# Substitutions in a minibinder designed against UPF0310 protein D9V29_05630

The target is UPF0310 protein D9V29_05630 from Microbacteriaceae.

Target sequence: MAIRFWLAVASRDHVRSAVDQGIAQVNHGSRAGLDSMGESDGLVYYSPKTEYPDGEPLKHFTAIGRIASNELYQALSLDRRPWRRKVDWDLSAEPAPIRPLLGALDFTRNAPNWGYQLRGGLIELSRHDFEIVRDAMRRPSPDDRRYPEERHWL

Starting minibinder sequence: DEEEEQYQEILRELRRERDEHPERFARFVRRNFGVAAESFDAATIPRGDLFEAAGAFLLDDRQ

A model of the two together, with the target as the first chain:
């Protein structure tokens, strides 16, 4: 079974709530996008803005983790009964801006319209892109260099 | 081409939003571009910036 990688779009405030609960929701709680995911798949949230629908621009990757199990479940006690996956979120990850990465990421390199292409709320990432985002979220300052051997995380 | 078609689609969608939900449109313009709605001119915005802001604004309501 090949591990897949995903980028989901949500406001920073929605991502904070998802991380606090150890879950992921996509596309307003729909099933379809989550159904494609499997245990150990990588998941990154990108937050174009701080809150939905009228927040301030942010344009940061805001969470990174791994799908914790093959369980796909519906939160029946919540309004609109959203579909969820359990996620092992990296709680040490720092938000990372997307702009410095535009020349390196496969989905943004040579794609001037990449921002509009995220309007569907979920895309699949290459492993290359997931690893770039992971590394960027491990190094919140350009001058804050970690030891070379410290890359077991994710 | 697809990029130009999407650019024109964005212009149509923003005009629709201005007409139908002017207060929401005004907040969008102020927050993303720092101007009042009556001062907004899409032709002065770098297209990449417009694609980014519109993508976030028009993201379907499943958020």
């Amino acid at each position: 079974m090949a591990i897949r990688f995903w980028l989901a779009v949500a406001s920073r405030d929605h991502v904070r709530s998802a991380v606090d609960q150890g879950i992921a929701q996509v596309n307003h709680g729909s099933r379809a996008g989550l159904d494609s995911m499997g245990e150990s798949d990588g998941l990154v949230y990108y937050s174009p803005k701080t809150e939905y629908p009228d927040g301030e621009p942010l344009k940061h990757f805001t969470a990174i983790g791994r799908i914790a199990s093959n369980e796909l479940y519906q939160a029946l006690s919540l309004d609109r009964r959203p579909w969820r996956r359990k996620v092992d979120w990296d709680l040490s990850a720092e938000p990372a801006p997307i702009r410095p990465l535009l020349g390196a990421l496969d989905f943004t390199r040579n794609a001037p319209n990449w921002g509009y292409q995220l309007r569907g709320g979920l895309i699949e990432l290459s492993r290359h892109d997931f690893e770039i985002v992971r590394d960027a979220m491990r190094r919140p300052s350009p001058d804050d260099r970690r030891y070379p051997e410290e890359r077991h995380w994710l | 081409d697809e990029e130009e078609e999407q650019y024109q689609e964005i212009l149509r969608e923003l005009r629709r939003e201005r007409d139908e939900h002017p207060e929401r449109f005004a907040r969008f313009v102020r927050r993303n571009f720092g101007v009042a709605a009556e001062s907004f001119d899409a032709a002065t915005i770098p297209r990449g910036d417009l694609f980014e802001a519109a993508g976030a604004f028009l993201l379907d309501d499943r958020q």

All structures and effects on binding described here are computed predictions, not measurements.

## Glu13Asp + Asp60Glu

The Glu13Asp + Asp60Glu candidate is predicted to bind far worse than the starting design, which remains the parent sequence. In the parent, binder Glu13 (helix 1) has no stable partner, and Asp60 (helix 3) only grazes target Tyr52. The candidate cannot be placed reliably on the target, a result these sparse contacts do not explain.

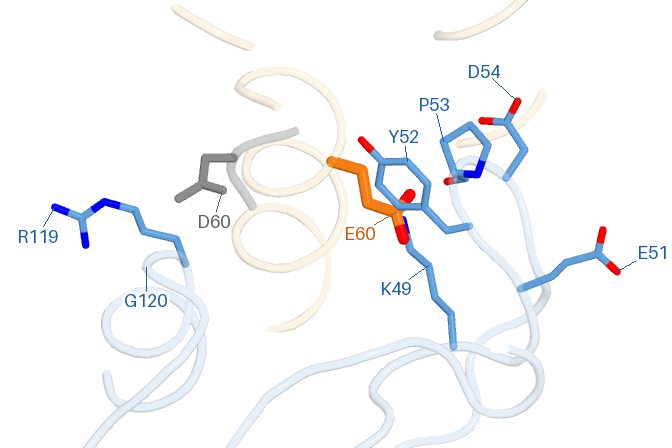
Asp60Glu overlaid on the parent pose near target Lys49 and Tyr52, with the old side chain gray, the new one orange and target residues blue. In every panel, a dashed line is a polar contact in that particular model; the text goes by what most predictions agree on, which may be fewer bonds.

## Arg31Glu

Arg31Glu ranks far worse and is discarded. Binder Arg31, in helix 2, forms a salt bridge with target Glu56 and a hydrogen bond to the backbone of target Asp54. Reversing its charge leaves no dependable binding mode, suggesting that this parent relies on the arginine to hold the acidic target loop.

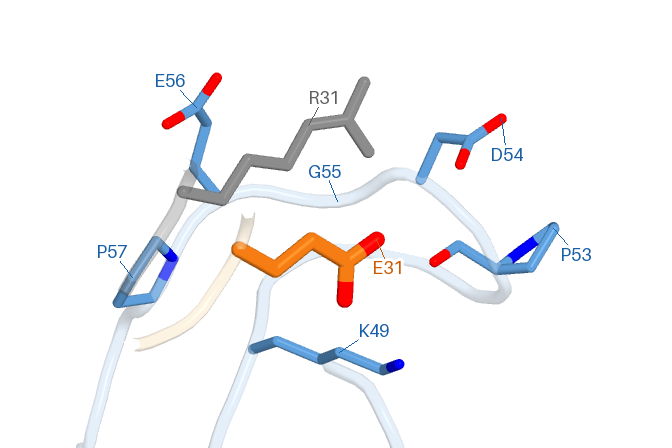
Arg31Glu beside target Lys49, Asp54 and Glu56.

## Arg31His

Arg31His is expected to hurt binding and is not kept. The histidine only brushes target Asp54, Gly55 and Glu56. Shorter than arginine and mostly uncharged, it loses the salt bridge and hydrogen bond, apparently without compensation in this background.

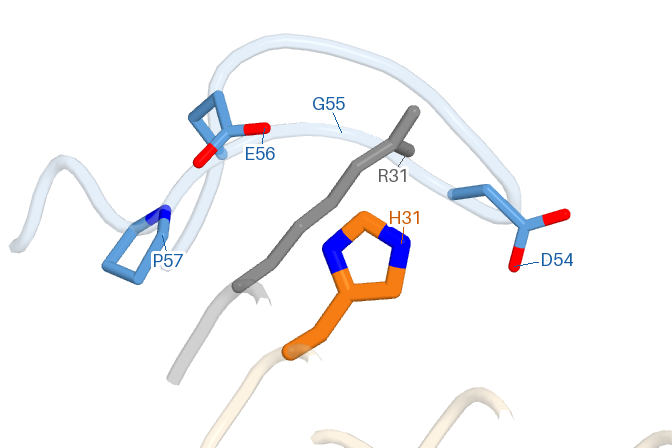
Arg31His next to target Asp54, Gly55, Glu56 and Pro57.

## Asn32Arg + Glu52Val + Leu58Tyr

Asn32Arg + Glu52Val + Leu58Tyr is expected to be a far weaker binder and is dropped. In the parent, binder Asn32 lightly touches target Pro57, and binder Leu58 rests against target Tyr116. Binder Glu52, in helix 3, pairs with target Lys59 and Arg99 while lying against Trp114. Valine cannot form those salt bridges, which is a plausible cause, but the candidate's placement is uncertain and no substitution is isolated.

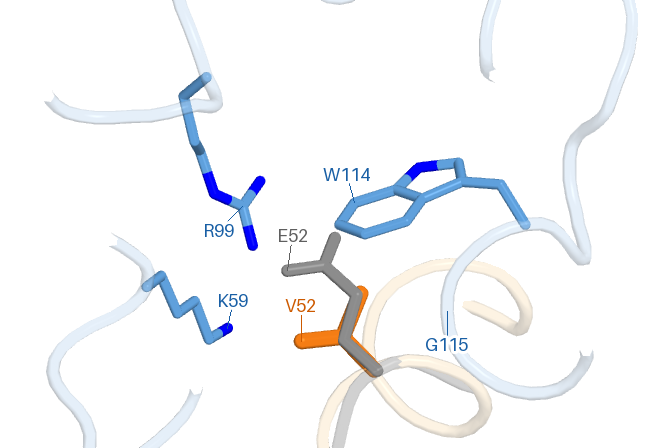
Glu52Val overlaid on the parent pose, with target Lys59, Arg99 and Trp114.

## Glu3Phe + Ile10Leu + Leu59Ala

Glu3Phe + Ile10Leu + Leu59Ala ranks worse, so the parent sequence stands. In binder helix 1, Phe3 keeps the contact with target Pro112 and adds Asn113, while Leu10 meets target Tyr116 as isoleucine does. In helix 3, the smaller Ala59 touches target Pro48 instead of Val9 and Arg119.

Elsewhere, the hydrogen bond to target Tyr116 passes from binder Glu9 to Glu13, and binder Arg24 approaches the like-charged target Lys49. The interface seems to shift unfavorably, although the cause cannot be assigned to one substitution.

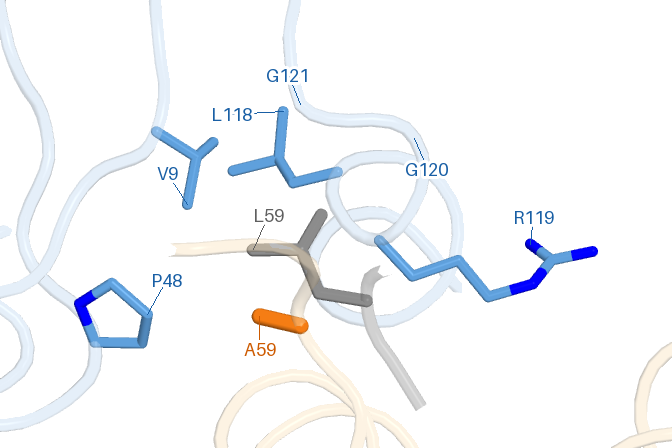
Leu59Ala among target Val9, Pro48 and Arg119.

## Glu3Arg + Glu9Arg + Leu59Val

Glu3Arg + Glu9Arg + Leu59Val is predicted to bind much worse and is rejected. In the parent, binder Glu3 touches target Pro112, binder Glu9 hydrogen-bonds to target Tyr116, and binder Leu59 sits against target Val9 and Arg119. The candidate yields no trustworthy complex. Its arginines may be repelled by a target surface that already carries Arg119, though the branched valine could also contribute.

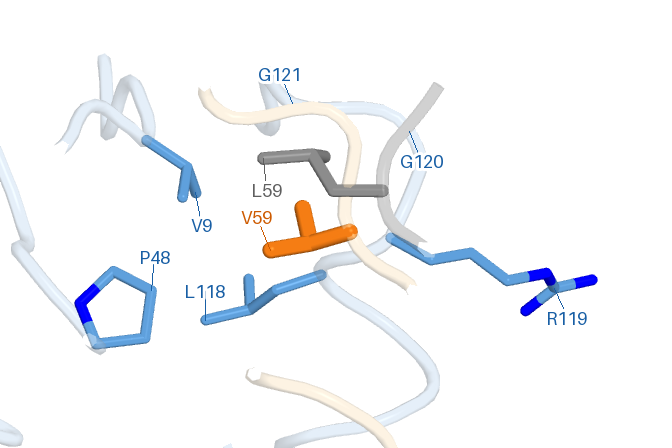
Leu59Val with target Val9, Pro48 and Arg119.

## Arg31Glu + Asp49Gln + Ala54Trp

Together, Arg31Glu + Asp49Gln + Ala54Trp are expected to hurt, and the parent sequence is retained. They remove the charges that pair binder Arg31 with target Glu56 and binder Asp49 with target Arg99. They also put a bulky ring where binder Ala54 meets target Tyr116. Lost attraction or crowding could be responsible, but the modelled pose is too uncertain to tell.

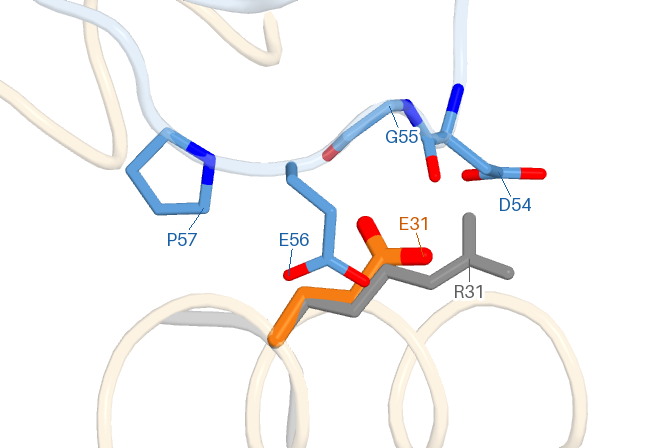
Arg31Glu overlaid on the parent pose beside target Asp54 and Glu56.

## Arg27His + Phe51Gln + Glu52Tyr

The Arg27His + Phe51Gln + Glu52Tyr candidate ranks far worse and is set aside. In the parent, binder Arg27 (helix 2) forms a salt bridge with target Asp54, and binder Phe51 (helix 3) nestles against target Pro112, Asn113 and Tyr116. The candidate has no well-defined pose, probably because it gives up that charge and aromatic packing along with the acid facing target Lys59 and Arg99.

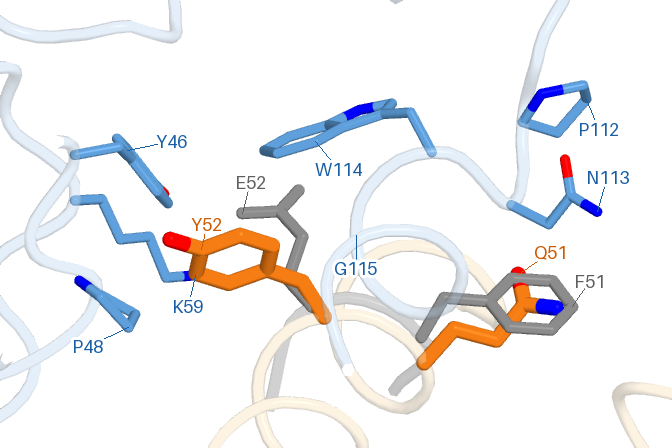
Glu52Tyr and Phe51Gln overlaid on the parent pose, with target Lys59, Pro112, Asn113 and Trp114.

## Gln6His + Ile10Leu + Leu59Ala

Gln6His + Ile10Leu + Leu59Ala is predicted to bind better and becomes the parent sequence. Binder His6, in helix 1, preserves glutamine's hydrogen bond to target Asn113 and its contact with Tyr116. Binder Leu10 adds a backbone hydrogen bond to that tyrosine, and Ala59 stays against target Val9 and Arg119. Binder Glu9 gains a salt bridge with target Arg119, and the backbone of binder Asp60 bonds to target His28, while binder Asp49 loses its pairing with target Arg99.

Ile10Leu + Leu59Ala ranks worse when accompanied by Glu3Phe, so the difference lies in having His6, keeping Glu3, or both.

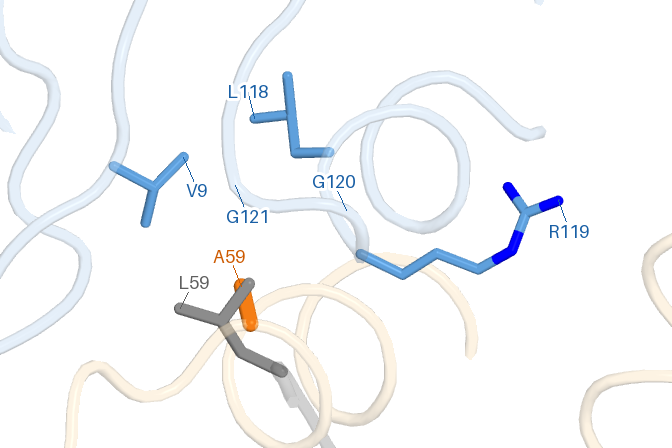
Leu59Ala beside target Val9, Leu118 and Arg119.

## Asp60Glu

On its own, Asp60Glu is expected to help and is carried forward. In the current parent, binder Asp60 forms a salt bridge with target Lys49 and lies against Tyr52. Glutamate keeps these interactions but loses the backbone hydrogen bond to target His28. Its extra reach may give a more relaxed geometry, although the contacts show no clear gain. The earlier result with Glu13Asp suggests that the benefit depends on the surrounding sequence.

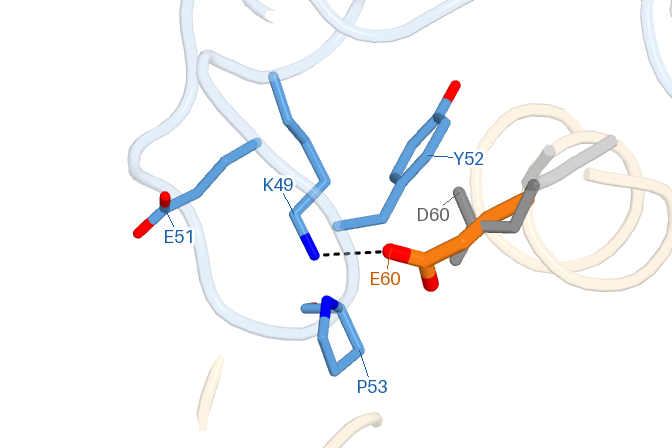
Asp60Glu near target Lys49, Glu51 and Tyr52.

## Arg31Lys + Glu60Gln

Arg31Lys + Glu60Gln is expected to be a much weaker binder and is not adopted. Binder Lys31 retains the salt bridge with target Glu56 but lacks arginine's hydrogen bond to the target Gly55 backbone. Neutral binder Gln60 still touches target Tyr52 but no longer pairs with Lys49. Hydrogen bonds from binder Glu9 to target Tyr116 and from binder Ala59 to the target Arg119 backbone also vanish, so these conservative changes appear to loosen the wider interface.

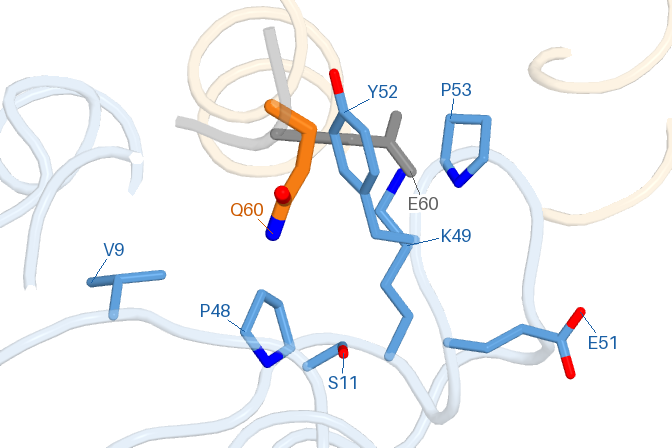
Glu60Gln with target Pro48, Lys49 and Tyr52.

## Glu52Asp

Glu52Asp ranks far worse, and glutamate is retained. The parent's salt bridges to target Lys59 and Arg99 and its contact with target Trp114 give way to an unreliable pose. Because this lone substitution preserves charge, the likely explanation is reach: aspartate is one methylene shorter and may be unable to engage the same partners.

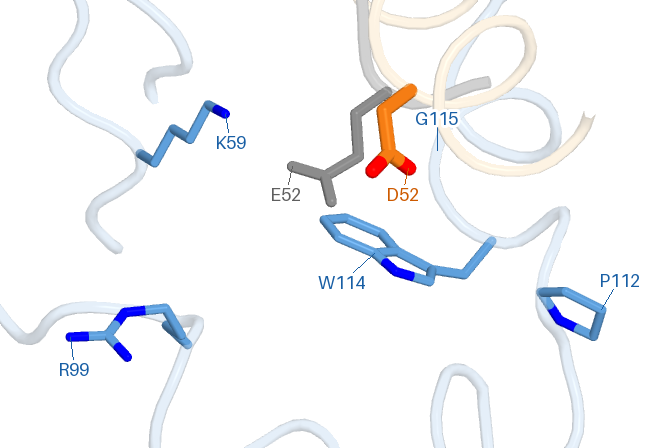
Glu52Asp among target Lys59, Arg99 and Trp114.

## Glu13Asp + Glu17Val + Arg31His + Phe57Leu

Glu13Asp + Glu17Val + Arg31His + Phe57Leu is expected to be a stronger binder and becomes the parent sequence. Binder Asp13 hydrogen-bonds to target Tyr116, which Glu13 only grazes, while binder Glu9 gives up its own bond to that residue. Binder positions 17 and 57 have no persistent target contact before or after, and binder Gln63 gains a contact with target His14.

Binder His31 merely skims target Pro53 and Asp54, losing arginine's bonds to Gly55 and Glu56. Since Arg31His alone ranks worse in the starting design, other changes probably offset that loss.

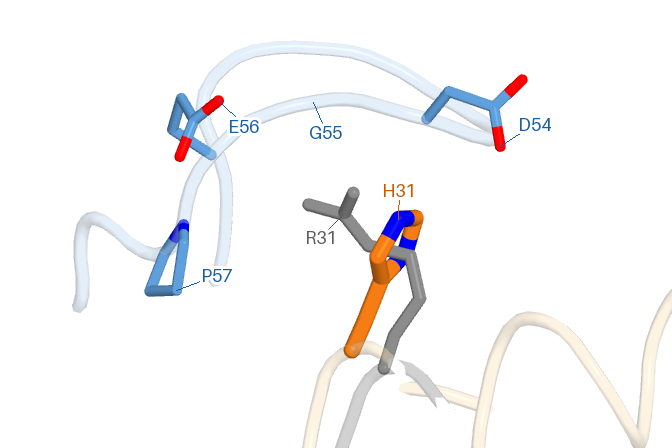
Arg31His alongside target Asp54, Gly55 and Glu56.

## His31Glu + Arg62Thr

His31Glu + Arg62Thr is predicted to bind better, and both substitutions are kept. Binder Glu31 forms a salt bridge with target Lys49, taking over from binder Glu60. At the end of helix 3, Thr62 keeps the backbone pairing with target Asn27 and His28 and extends its contacts from Asn27 and Gly120 to Gly121. A compact side chain may suit this glycine-containing loop.

Glu31 ranks far worse in the starting design, but may be accommodated here because the parent no longer depends on Arg31. Neither substitution can be credited alone.

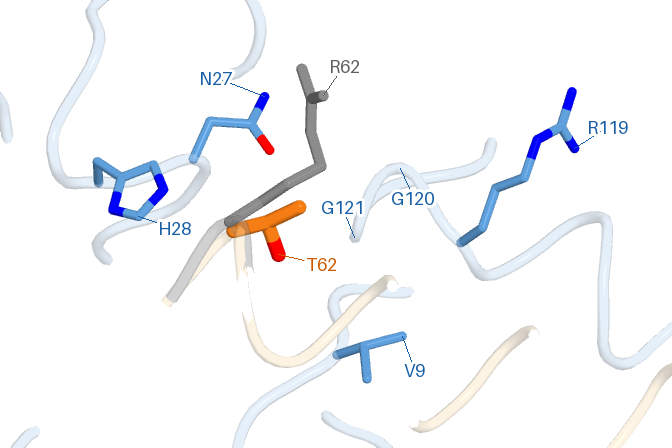
Arg62Thr near target Asn27, His28, Gly120 and Gly121.

## Arg27Gly + Ala59Gly

Arg27Gly + Ala59Gly is expected to hurt greatly and is discarded. It removes the side chain that pairs with target Asp54 and the methyl group at the contact with target Val9 and Arg119. No convincing complex emerges. Glycine's flexibility may also destabilize binder helices 2 and 3.

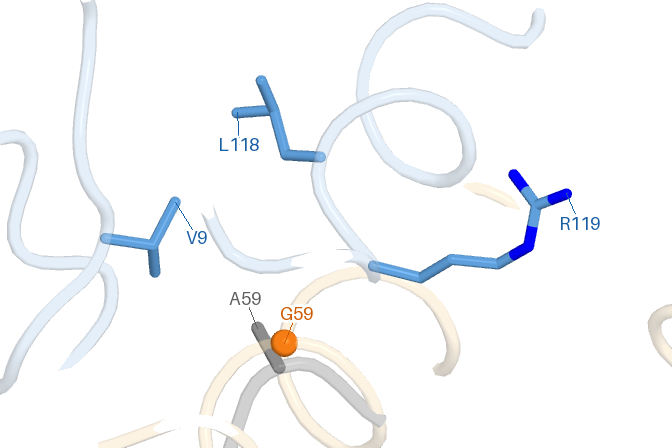
Ala59Gly beside target Val9, Leu118 and Arg119.

## Glu9Ile + Phe51Ser + Glu60Trp + Asp61Gln

Glu9Ile + Phe51Ser + Glu60Trp + Asp61Gln ranks far worse, leaving the parent sequence unchanged. Binder Ile9 still touches target Tyr116 but cannot pair with Arg119. Binder Ser51 meets only target Asn113, losing Pro112 and Tyr116, and binder Gln61 loses the backbone hydrogen bond to target His28. Binder Trp60 spreads from target Tyr52 onto Ala10, Ser11 and His14, but this added surface apparently fails to offset the losses.

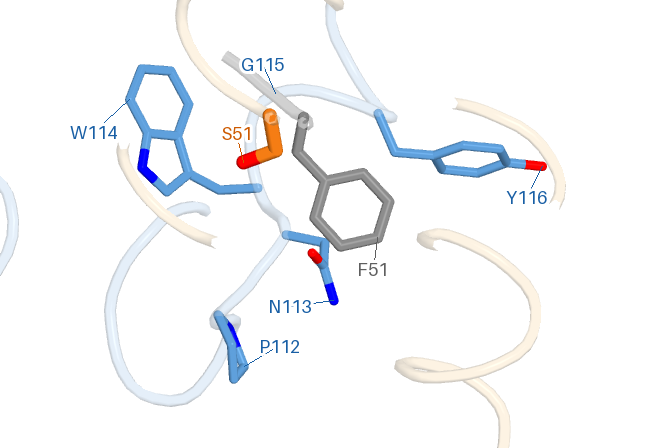
Phe51Ser with target Pro112, Asn113 and Tyr116.

## His6Phe

His6Phe is predicted to bind worse and is not kept. Phenylalanine still lies against target Tyr116 but has no ring nitrogen to hydrogen-bond with target Asn113. Binder Glu3 and Phe51 also lose contact with target Pro112. The bond, which glutamine and histidine can each make, probably helps position helix 1.

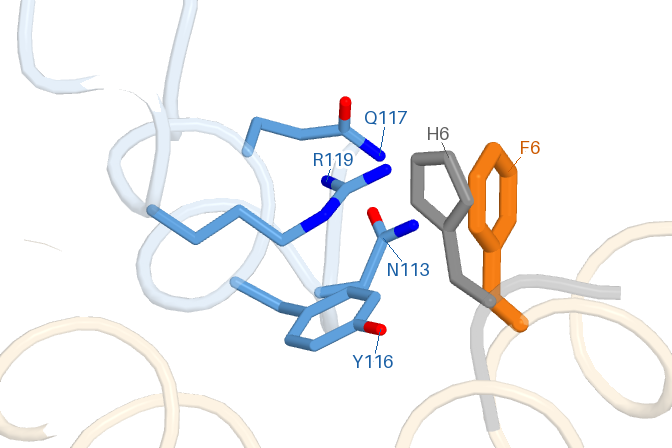
His6Phe near target Asn113, Tyr116 and Gln117.

## Final design and interface preferences

The best design carries Gln6His + Ile10Leu + Glu13Asp + Glu17Val + Arg31Glu + Phe57Leu + Leu59Ala + Asp60Glu + Arg62Thr. It is predicted to bind far better than the starting design, with a confidently modelled interface.

Final sequence: DEEEEHYQELLRDLRRVRDEHPERFARFVRENFGVAAESFDAATIPRGDLFEAAGALLAEDTQ

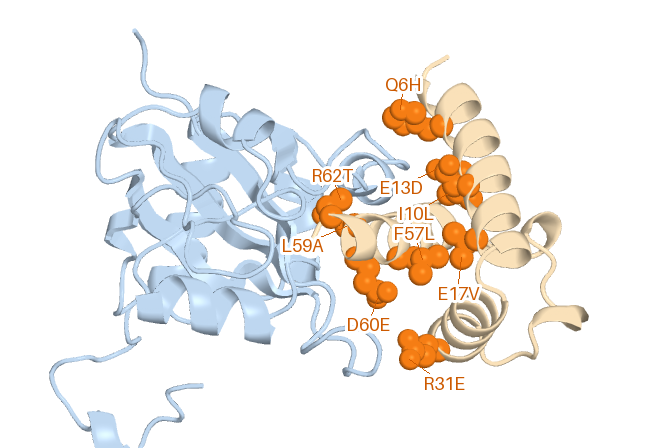
The final complex, with the target pale blue, the binder pale orange and side chains that differ from the start as orange spheres.

The predictions favor a binder that surrounds target Tyr116 with nonpolar side chains (Leu10, Phe51 and Leu58) and offers it a hydrogen-bond partner such as Asp13. Single substitutions support a full-length glutamate at binder position 52 for target Lys59 and Arg99, a hydrogen-bonding side chain at position 6 for target Asn113 and, in a suitable background, glutamate at position 60 beside target Tyr52.

Combined substitutions give less direct support for complementary charges: binder Glu9 with target Arg119, binder Arg27 with target Asp54, and an acid at binder position 31 or 60 with target Lys49. Compact binder Ala59 and Thr62 accommodate backbone pairing with target Arg119, Asn27 and His28.

The predictions disfavor shortening binder Glu52 or making position 6 nonpolar, as well as combinations that replace Phe51 with a polar residue, put arginines at positions 3 and 9, or place glycines at helical contacts. The preferred charge at binder position 31 appears to depend on the rest of the interface.